The surface this antibody Fv covered on NusA, a probable transcription termination protein from Halococcus morrhuae, was mostly helical, with loops at its edges and leucines set among charged side chains. No assay was run: every structure and binding outcome here was a computed prediction.

The target sequence: MRVTLSDTALRHIALFEDVTGASAVDCLVDDDRVCFLVATGEMSDAIGPDGTTVEQVEERLDKRVSLVENADTAELFVANALAPAVVHNVTISENASTVAYAEVDRADTGVAIGRDGETIETARRLAERQFDIDDIELA

The starting Fv: VH: EVQLVQSGAEVKKPGSSVKVSCKASGGTFSRYAIGWVRQAPGQGLEWMGFIIPILGRADYAQKFQGRVTITADESTTTAYMELSGLTSDDTAVYYCARDYYGSGFDYWGQGTTVTVSS VL: EIVLTQSPDFQSVTPKEKVTITCRASQRIGSYLHWYQQKPDQPPKLLIKYASQSISGVPSRFSGSGSGTDFTLTINGLEAEDAGTYYCHQSYSLPWTFGPGTKVDIK

The two are predicted to dock like this:
């Protein structure tokens, strides 16, 4: 999957990789936050003991940081992007547009949306970039 | 061991162009930015621009936009900086330097002296 | 464009004393600030990256601190070979810029 990275995203990825030892395959940069798409299997390196490694990244960037684990399939990718919400199933519908329907545990709907919709919107942005998914709907 | 070796000194007339080469060895070429920094006699360091070879993308300081062209040849692991419309204000030592996405210039070429005189 | 200023412009220092050089950015740049040493007729040499991160092969007497807009390079116990000019450099946003330099001489 080909993704275009801005200069700022490339610089943040380099800093992230230098601090954590983990690899990032994508980076979303906003005014007050950054989200890294972390290579599969490398989340614990990125987070570090008690979150201390990702906290160092936050200090260096002077921004809040969130992490999403990459996946090889669209379905697993969407589930990962909504973590820590429990996702029971993801179905991809390809009609006029490509929509991922995520069956989220009813107790976790708020977690999947996140404060001010931040989690679901981040998930939508990453899914569009990585898998050409036009939208994510919680079912 | 990473090494950057630059082409030799040049004496140029006003209005002409200069093209300086920077041959990289001992490391990965395509994933590292090659930046160009110049230093006029007795002056500080001035960033001119860089290229990231794998992306084929160059960015320039506004001062040099339109006069500088930075390129790279992956097959020879060589970067080039060409500066046109030379004036005496362009007399300087020109350095190439390696950078990984803004982590700092960790290896520098030996410098190329360009003298512009009539 | 982000302007970097350095202070002082020049220091003449007795060996073994502490040298402090400051760099101030015209806007917040996180820790995207790097320090270089340049001796006469030589290319610059990277001393500190990301404000405070050490570089292999650089003596431990060199350290960096700061974040945001105010940064400091410290030489704790100046040696004769440390004479030269010191530059800060920001890589937060394009165009990248250098500070004007601080010259350090040995008394």
């Amino acid at each position: 999957m080909r993704v275009t990275l801005s200069d700022t995203a490339l610089r943040h990825i380099a800093l992230f990789e230098d601090v954590t030892g983990a690899s990032a395959v994508d980076c979303l940069v906003d005014d007050d936050r950054v989200c890294f798409l972390v290579a599969t299997g490398e989340m614990s390196d990125a987070i570090g003991p008690d979150g201390t490694t990702v906290e160092q990244v936050e200090e260096r960037l002077d921004k809040r940081v969130s992490l999403v684990e990459n996946a090889d399939t669209a379905e697993l990718f969407v589930a990962n992007a909504l973590a820590p919400a429990v996702v029971h199933n993801v179905t991809i519908s390809e009609n006029a547009s490509t929509v991922a329907y995520a069956e989220v545990d009813r107790a976790d709907t708020g977690v999947a949306i996140g404060r001010d919709g931040e989690t679901i919107e981040t998930a939508r942005r990453l899914a569009e970039r990585q898998f050409d998914i036009d939208d994510i709907e919680l079912a | 061991e990473v090494q950057l070796v630059q082409s030799g000194a040049e004496v140029k007339k006003p209005g002409s162009s200069v093209k300086v080469s920077c041959k990289a060895s001992g490391g990965t070429f395509s994933r590292y930015a090659i930046g160009w920094v110049r230093q006029a006699p007795g002056q500080g360091l001035e960033w001119m621009g860089f290229i990231i070879p794998i992306l084929g993308r160059a960015d320039y300081a506004q001062k040099f936009q339109g006069r500088v062209t930075i390129t790279a040849d992956e097959s020879t692991t060589t970067a080039y900086m060409e500066l046109s419309g030379l004036t005496s204000d362009d007399t300087a030592v020109y350095y190439c330097a390696r950078d990984y996405y803004g982590s700092g210039f960790d290896y520098w070429g030996q410098g190329t002296t360009v003298t512009v005189s009539s | 464009e982000i302007v970097l200023t350095q202070s002082p412009d020049f220091q003449s220092v007795t060996p073994k004393e502490k040298v402090t050089i400051t760099c101030r950015a015209s806007q917040r740049i996180g820790s995207y600030l790097h320090w270089y040493q340049q001796k006469p007729d030589q290319p610059p040499k990277l001393l500190i990256k990301y404000a405070s991160q050490s570089i292999s092969g650089v003596p431990s007497r060199f350290s960096g601190s700061g974040s945001g807009t105010d940064f400091t390079l410290t030489i704790n116990g100046l040696e004769a070979e440390d004479a030269g000019t010191y530059y800060c450099h920001q890589s937060y946003s394009l165009p990248w810029t250098f500070g004007p330099g601080t010259k350090v001489d040995i008394k």

The patch took in much of the target's stretch from Thr4 to Val19, along with Arg60 to Lys63. I number each chain sequentially, marking heavy-chain residues H: and light-chain residues L:, while target residues go without a prefix. Each mutant was made from the best design so far, the working design, and compared with it.

The starting Fv had no reliable placement on NusA, so its residues had no contacts to trust. The first mutant put glycine in place of H:Phe50 in CDR-H2 and phenylalanine in place of L:Tyr92 in CDR-L3. It came out level in the prediction. Removing a ring and a hydroxyl left the placement unresolved.

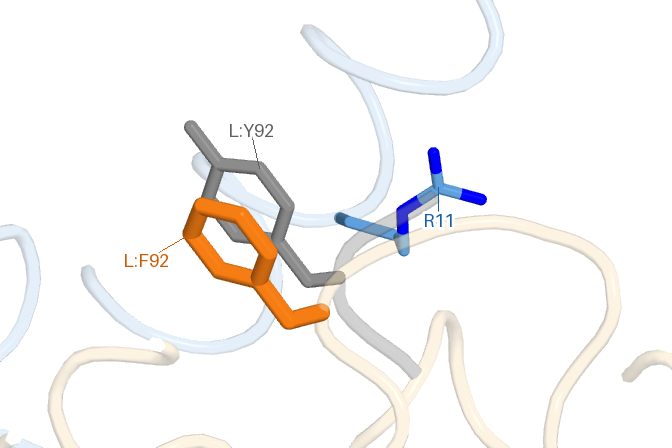
Phenylalanine (new, orange) in place of L:Tyr92 (old, gray), with the target's Arg11 (blue). Only one of the repeated predictions is pictured each time, with dashes for its possible hydrogen bonds; the text counts only contacts that most of the models share.

The second paired glycine in place of H:Phe50 with tryptophan in place of L:Tyr92. This was another tie, and the larger ring brought no dependable interface.

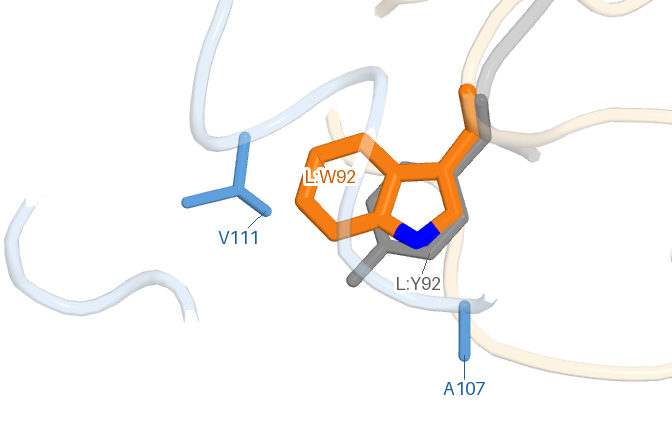
Tryptophan in place of L:Tyr92, the old binder overlaid on the new pose, with target Ala107 and Val111.

Next, glycine in place of H:Phe50 came with aspartate in place of L:Ser52 in CDR-L2. The prediction stayed just as poor, with the position still uncertain despite the added charge.

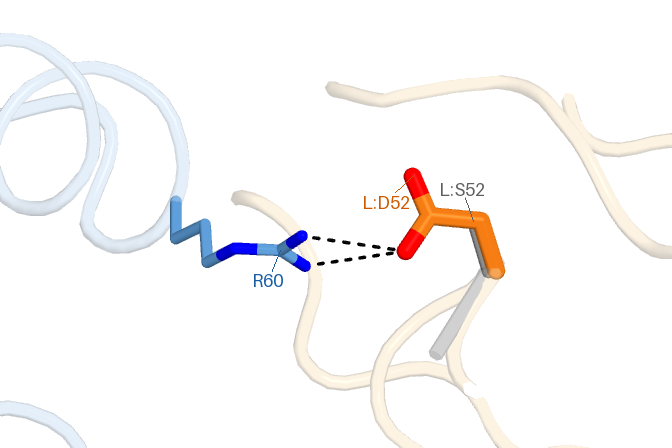
Aspartate in place of L:Ser52, with target Arg60.

Glycine in place of H:Phe50 was then joined by phenylalanine in place of H:Tyr100 in CDR-H3. This mutant came out neither ahead nor behind, and again offered no contacts worth interpreting.

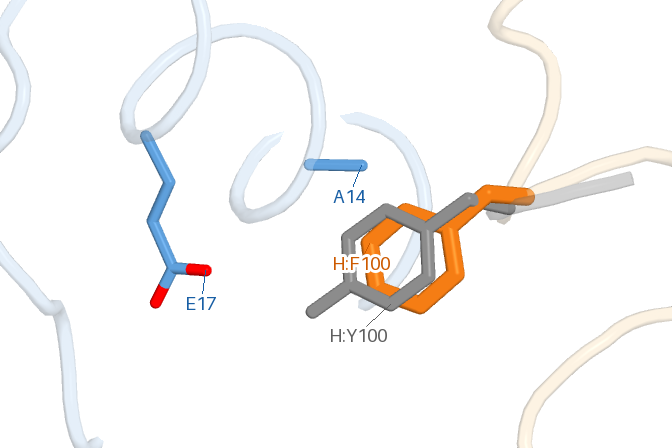
Phenylalanine in place of H:Tyr100, with target Ala14 and Glu17.

The fifth combined glycine in place of H:Phe50 with histidine in place of L:Leu94 in CDR-L3. It fared equally poorly and remained unplaced, but it became the working design, so both swaps were carried forward.

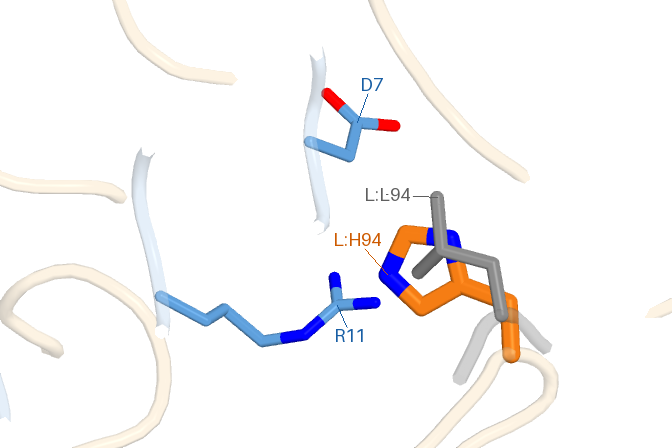
Histidine in place of L:Leu94, with target Asp7 and Arg11.

From there came tryptophan in place of L:Tyr50 in CDR-L2, with leucine back in place of L:His94. The result was level, the pose remained doubtful, and neither swap was kept.

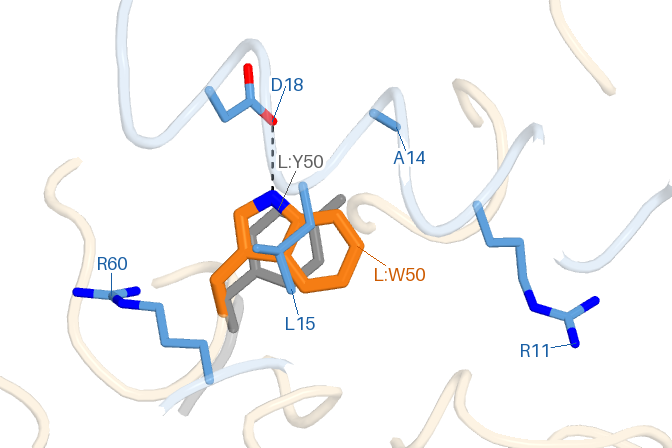
Tryptophan in place of L:Tyr50, with target Arg11, Ala14, Leu15, Asp18 and Arg60.

The seventh mutant had tyrosine in place of H:Gly27 in CDR-H1 and glutamate in place of H:Asp99 in CDR-H3. It too drew level. An added ring and a longer acid did not settle the Fv, and the working design stood.

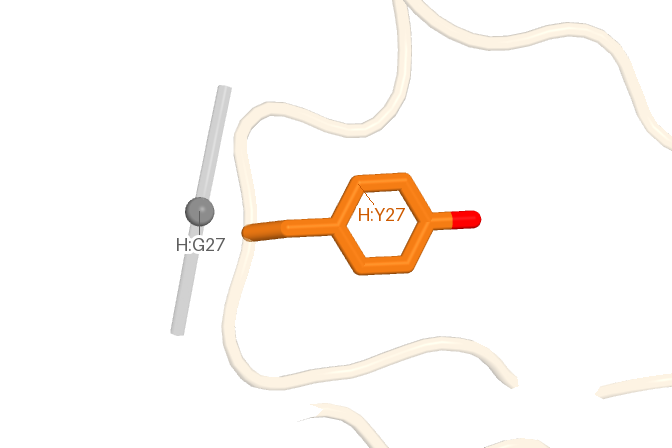
Tyrosine in place of H:Gly27, with no target residue near enough to draw.

The eighth changed four residues, none with a trustworthy contact: tyrosine in place of H:Gly50 and arginine in place of H:Asp59 in CDR-H2, and threonine in place of L:His94 and tyrosine in place of L:Trp96 in CDR-L3. It came out far ahead in the prediction and became the working design.

Now there was an interface to read. H:Tyr50 hydrogen-bonded to Asp7, while H:Arg59 lay against that same acid and formed a salt bridge. L:Tyr96 rested on Arg11, which L:Thr94 only grazed. Offering Asp7 a hydrogen-bond donor and a positive charge plausibly helped anchor the Fv, but the swaps arrived together, and none could take the credit alone.

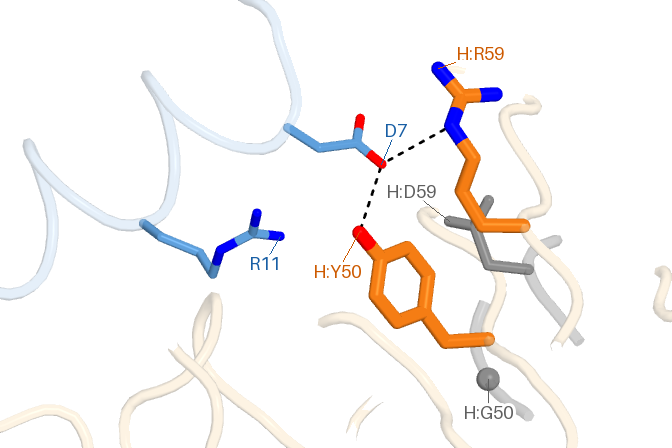
Arginine in place of H:Asp59 and tyrosine in place of H:Gly50, with target Asp7 and Arg11.

The ninth put tyrosine in place of H:Arg59, the salt-bridge partner of Asp7, and aspartate in place of L:Ser93, a CDR-L3 residue that brushed Arg11. The prediction placed it behind, and it was dropped.

H:Tyr59 still lay against Asp7, but without a charge to pair with it. L:Asp93 gained a salt bridge to Arg11, H:Tyr50 a hydrogen bond to Arg11, and H:Ile52 and H:Ile54 contact with Asp7 and Leu10, respectively. However, H:Arg57 lost its bonds to Asp7 and the Leu5 backbone, and L:Tyr32 no longer pressed against Arg11. The contacts lost seemed to matter more than those gained.

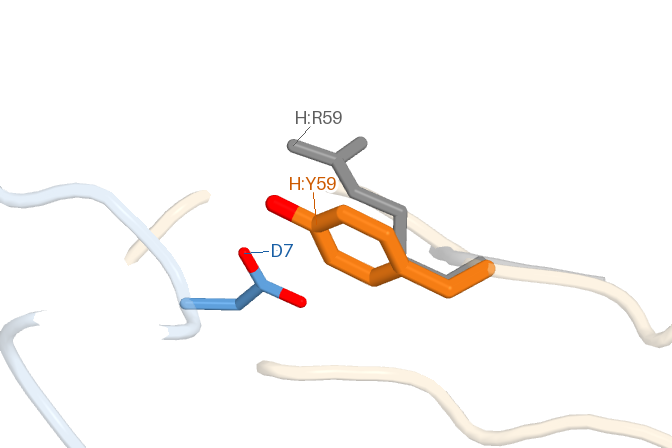
Tyrosine in place of H:Arg59, with target Asp7.

The tenth had proline in place of H:Arg59, again removing that partner of Asp7, and leucine in place of L:Tyr32 in CDR-L1. This tyrosine had nestled among Arg11, His12, Leu15 and Leu61, hydrogen-bonding to His12 and the Arg11 backbone. The mutant came out far behind and was discarded.

It no longer had a credible pose. Proline lacks a backbone NH and may have strained CDR-H2, while leucine offered neither a flat ring nor a hydroxyl. Either swap, or both, could have been responsible.

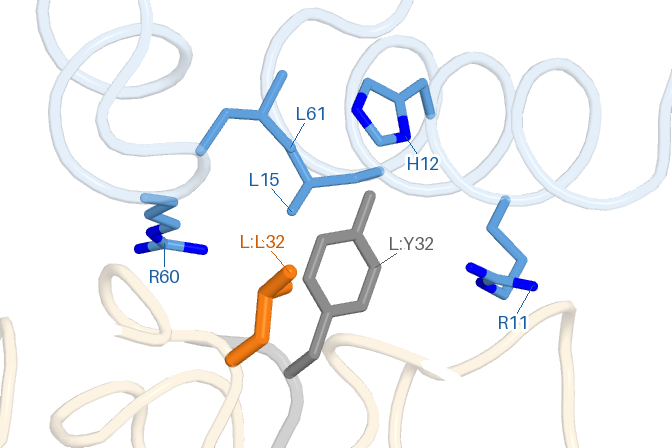
Leucine in place of L:Tyr32, with target Arg11, His12, Leu15, Arg60 and Leu61.

Then came two CDR-L3 swaps: glutamine in place of L:His89, which had no lasting contact with NusA, and glutamate in place of L:Ser93, at the fringe of Arg11. The prediction hardly moved, and the working design stayed. L:Gln89 made no consistent contact and L:Glu93 only skimmed Arg11, which probably explained the tie.

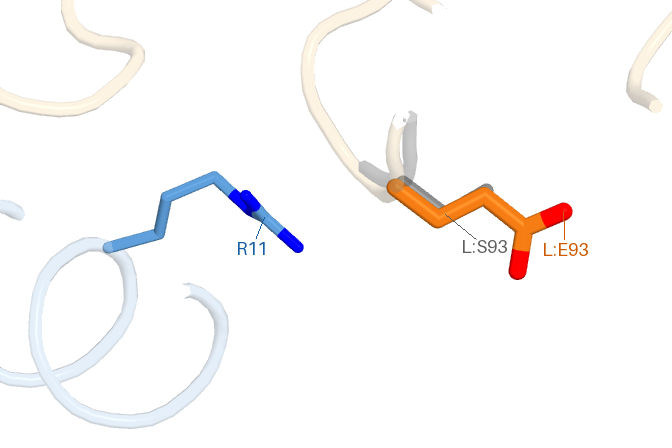
Glutamate in place of L:Ser93, with target Arg11.

The twelfth mutant had tyrosine in place of H:Gly27, aspartate in place of L:Ser52 and glutamate in place of L:Ser93. The glycine had no regular partner, and the serines had only glanced off Arg60 and Arg11, respectively. This one came out ahead, and all three swaps entered the working design.

L:Asp52 now formed a salt bridge with Arg60, whereas H:Tyr27 found no stable contact and L:Glu93 stayed marginal. That bridge was the likeliest reason, though it was never tested alone. The same aspartate had not helped the unplaced Fv, suggesting that it needed an established interface to hold it near Arg60.

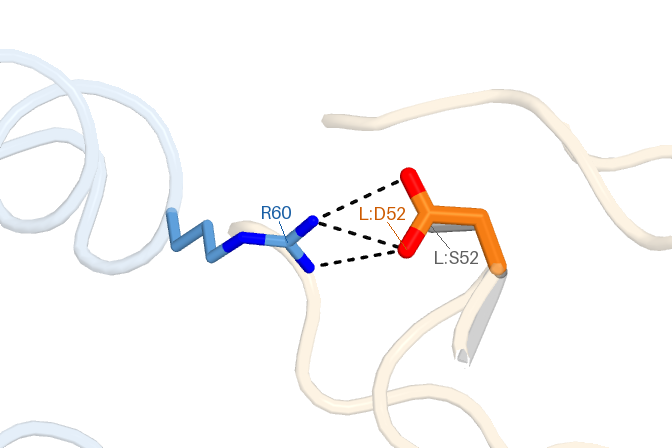
Aspartate in place of L:Ser52, with target Arg60.

Next was histidine in place of L:Gln53, a CDR-L2 residue hydrogen-bonded to Asp18. It finished about even and was not adopted. Histidine made that bond too, so either polar side chain apparently served.

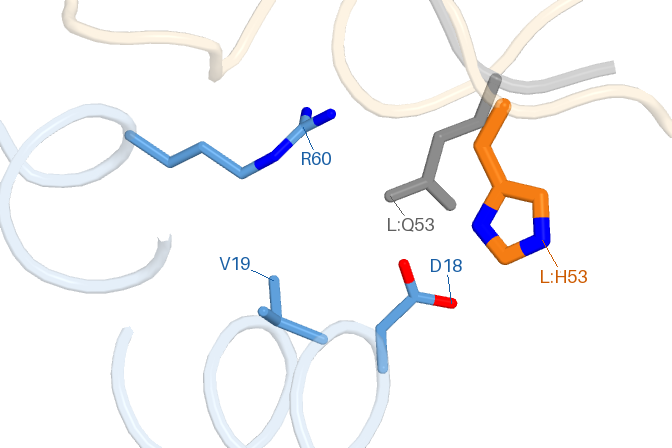
Histidine in place of L:Gln53, with target Asp18, Val19 and Arg60.

The fourteenth put glycine in place of H:Tyr27, which had no firm contact, aspartate in place of H:Arg59, which paired with Asp7, and aspartate in place of L:Glu93, which grazed Arg11. It fell slightly behind in the prediction and was set aside.

H:Asp59 now held a negative charge near Asp7, and H:Tyr100 lost its hydrogen bond to Glu17, while L:Asp93 bridged to Arg11. Repulsion may have been partly offset by that bridge. Still, the contacts did not fully explain so mild a setback from a charge reversal.

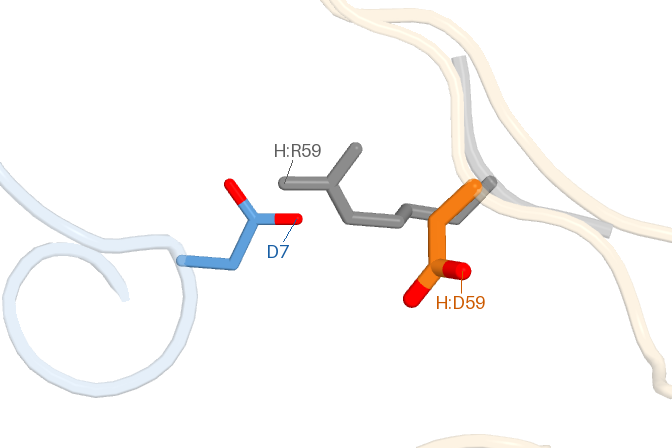
Aspartate in place of H:Arg59, with target Asp7.

The fifteenth had phenylalanine in place of H:Leu55, a CDR-H2 residue just reaching Leu10, and glutamine in place of L:Tyr96, which rested on Arg11. It came out roughly level, leaving the working design unchanged. H:Phe55 settled against Leu10, but L:Gln96 lost hold of Arg11, so a hydrophobic gain may have balanced the loss.

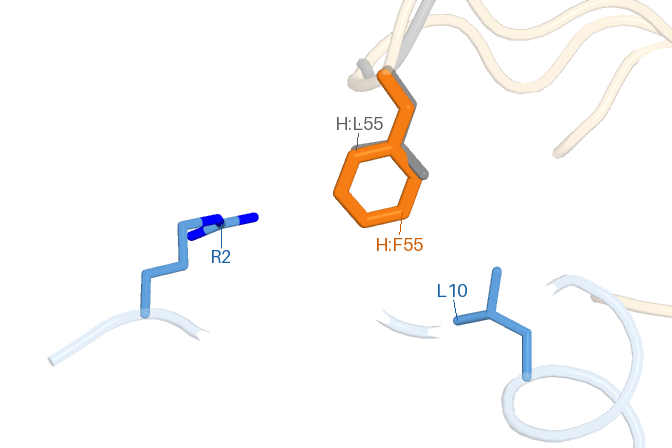
Phenylalanine in place of H:Leu55, with target Arg2 and Leu10.

The best design overall was therefore the twelfth mutant, far ahead of the start and with a confidently predicted interface. It carried H:Tyr27, H:Tyr50, H:Arg59, L:Asp52, L:Glu93, L:Thr94 and L:Tyr96.

Its sequence: VH: EVQLVQSGAEVKKPGSSVKVSCKASGYTFSRYAIGWVRQAPGQGLEWMGYIIPILGRARYAQKFQGRVTITADESTTTAYMELSGLTSDDTAVYYCARDYYGSGFDYWGQGTTVTVSS VL: EIVLTQSPDFQSVTPKEKVTITCRASQRIGSYLHWYQQKPDQPPKLLIKYADQSISGVPSRFSGSGSGTDFTLTINGLEAEDAGTYYCHQSYETPYTFGPGTKVDIK

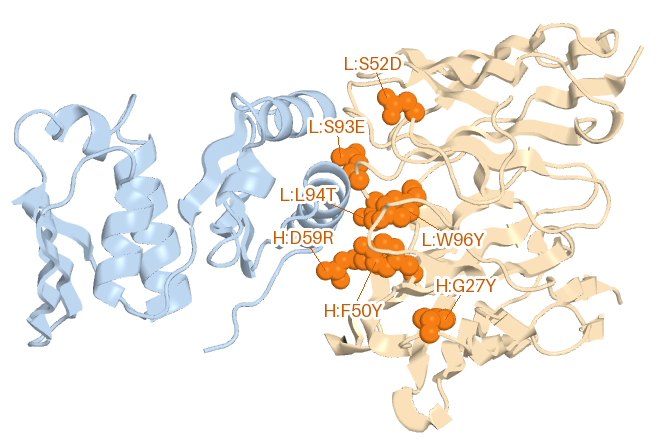
The final complex, with NusA pale blue, the Fv pale orange and side chains changed from the start as orange spheres.

So what did this target want? The predictions favored opposite charges and hydrogen-bond partners for its charged residues. Asp7 was met by H:Arg57, H:Arg59 and the hydroxyl of H:Tyr50, and Asp18 by L:Lys49 and a polar residue at L:53. L:Arg28 paired with Asp62, and L:Asp52 with Arg60.

They also favored tyrosines along the helical face: L:Tyr32 among Arg11, His12, Leu15 and Leu61, L:Tyr50 on Leu15 and Asp18, L:Tyr96 on Arg11, H:Tyr100 at Ala14 and Glu17, and H:Tyr101 on Leu10. Backbone hydrogen bonds tied L:Ser91 and L:Tyr92 to Arg11, and L:Ser31 and L:Tyr50 to Arg60.

What the predictions disfavored, always in combined swaps, was giving up the arginine at H:59, above all for proline alongside loss of L:Tyr32. A new salt bridge from L:93 never put such a mutant ahead, so the favored course was to keep the partners of Asp7 and the tyrosine core intact, and add charge pairs around them.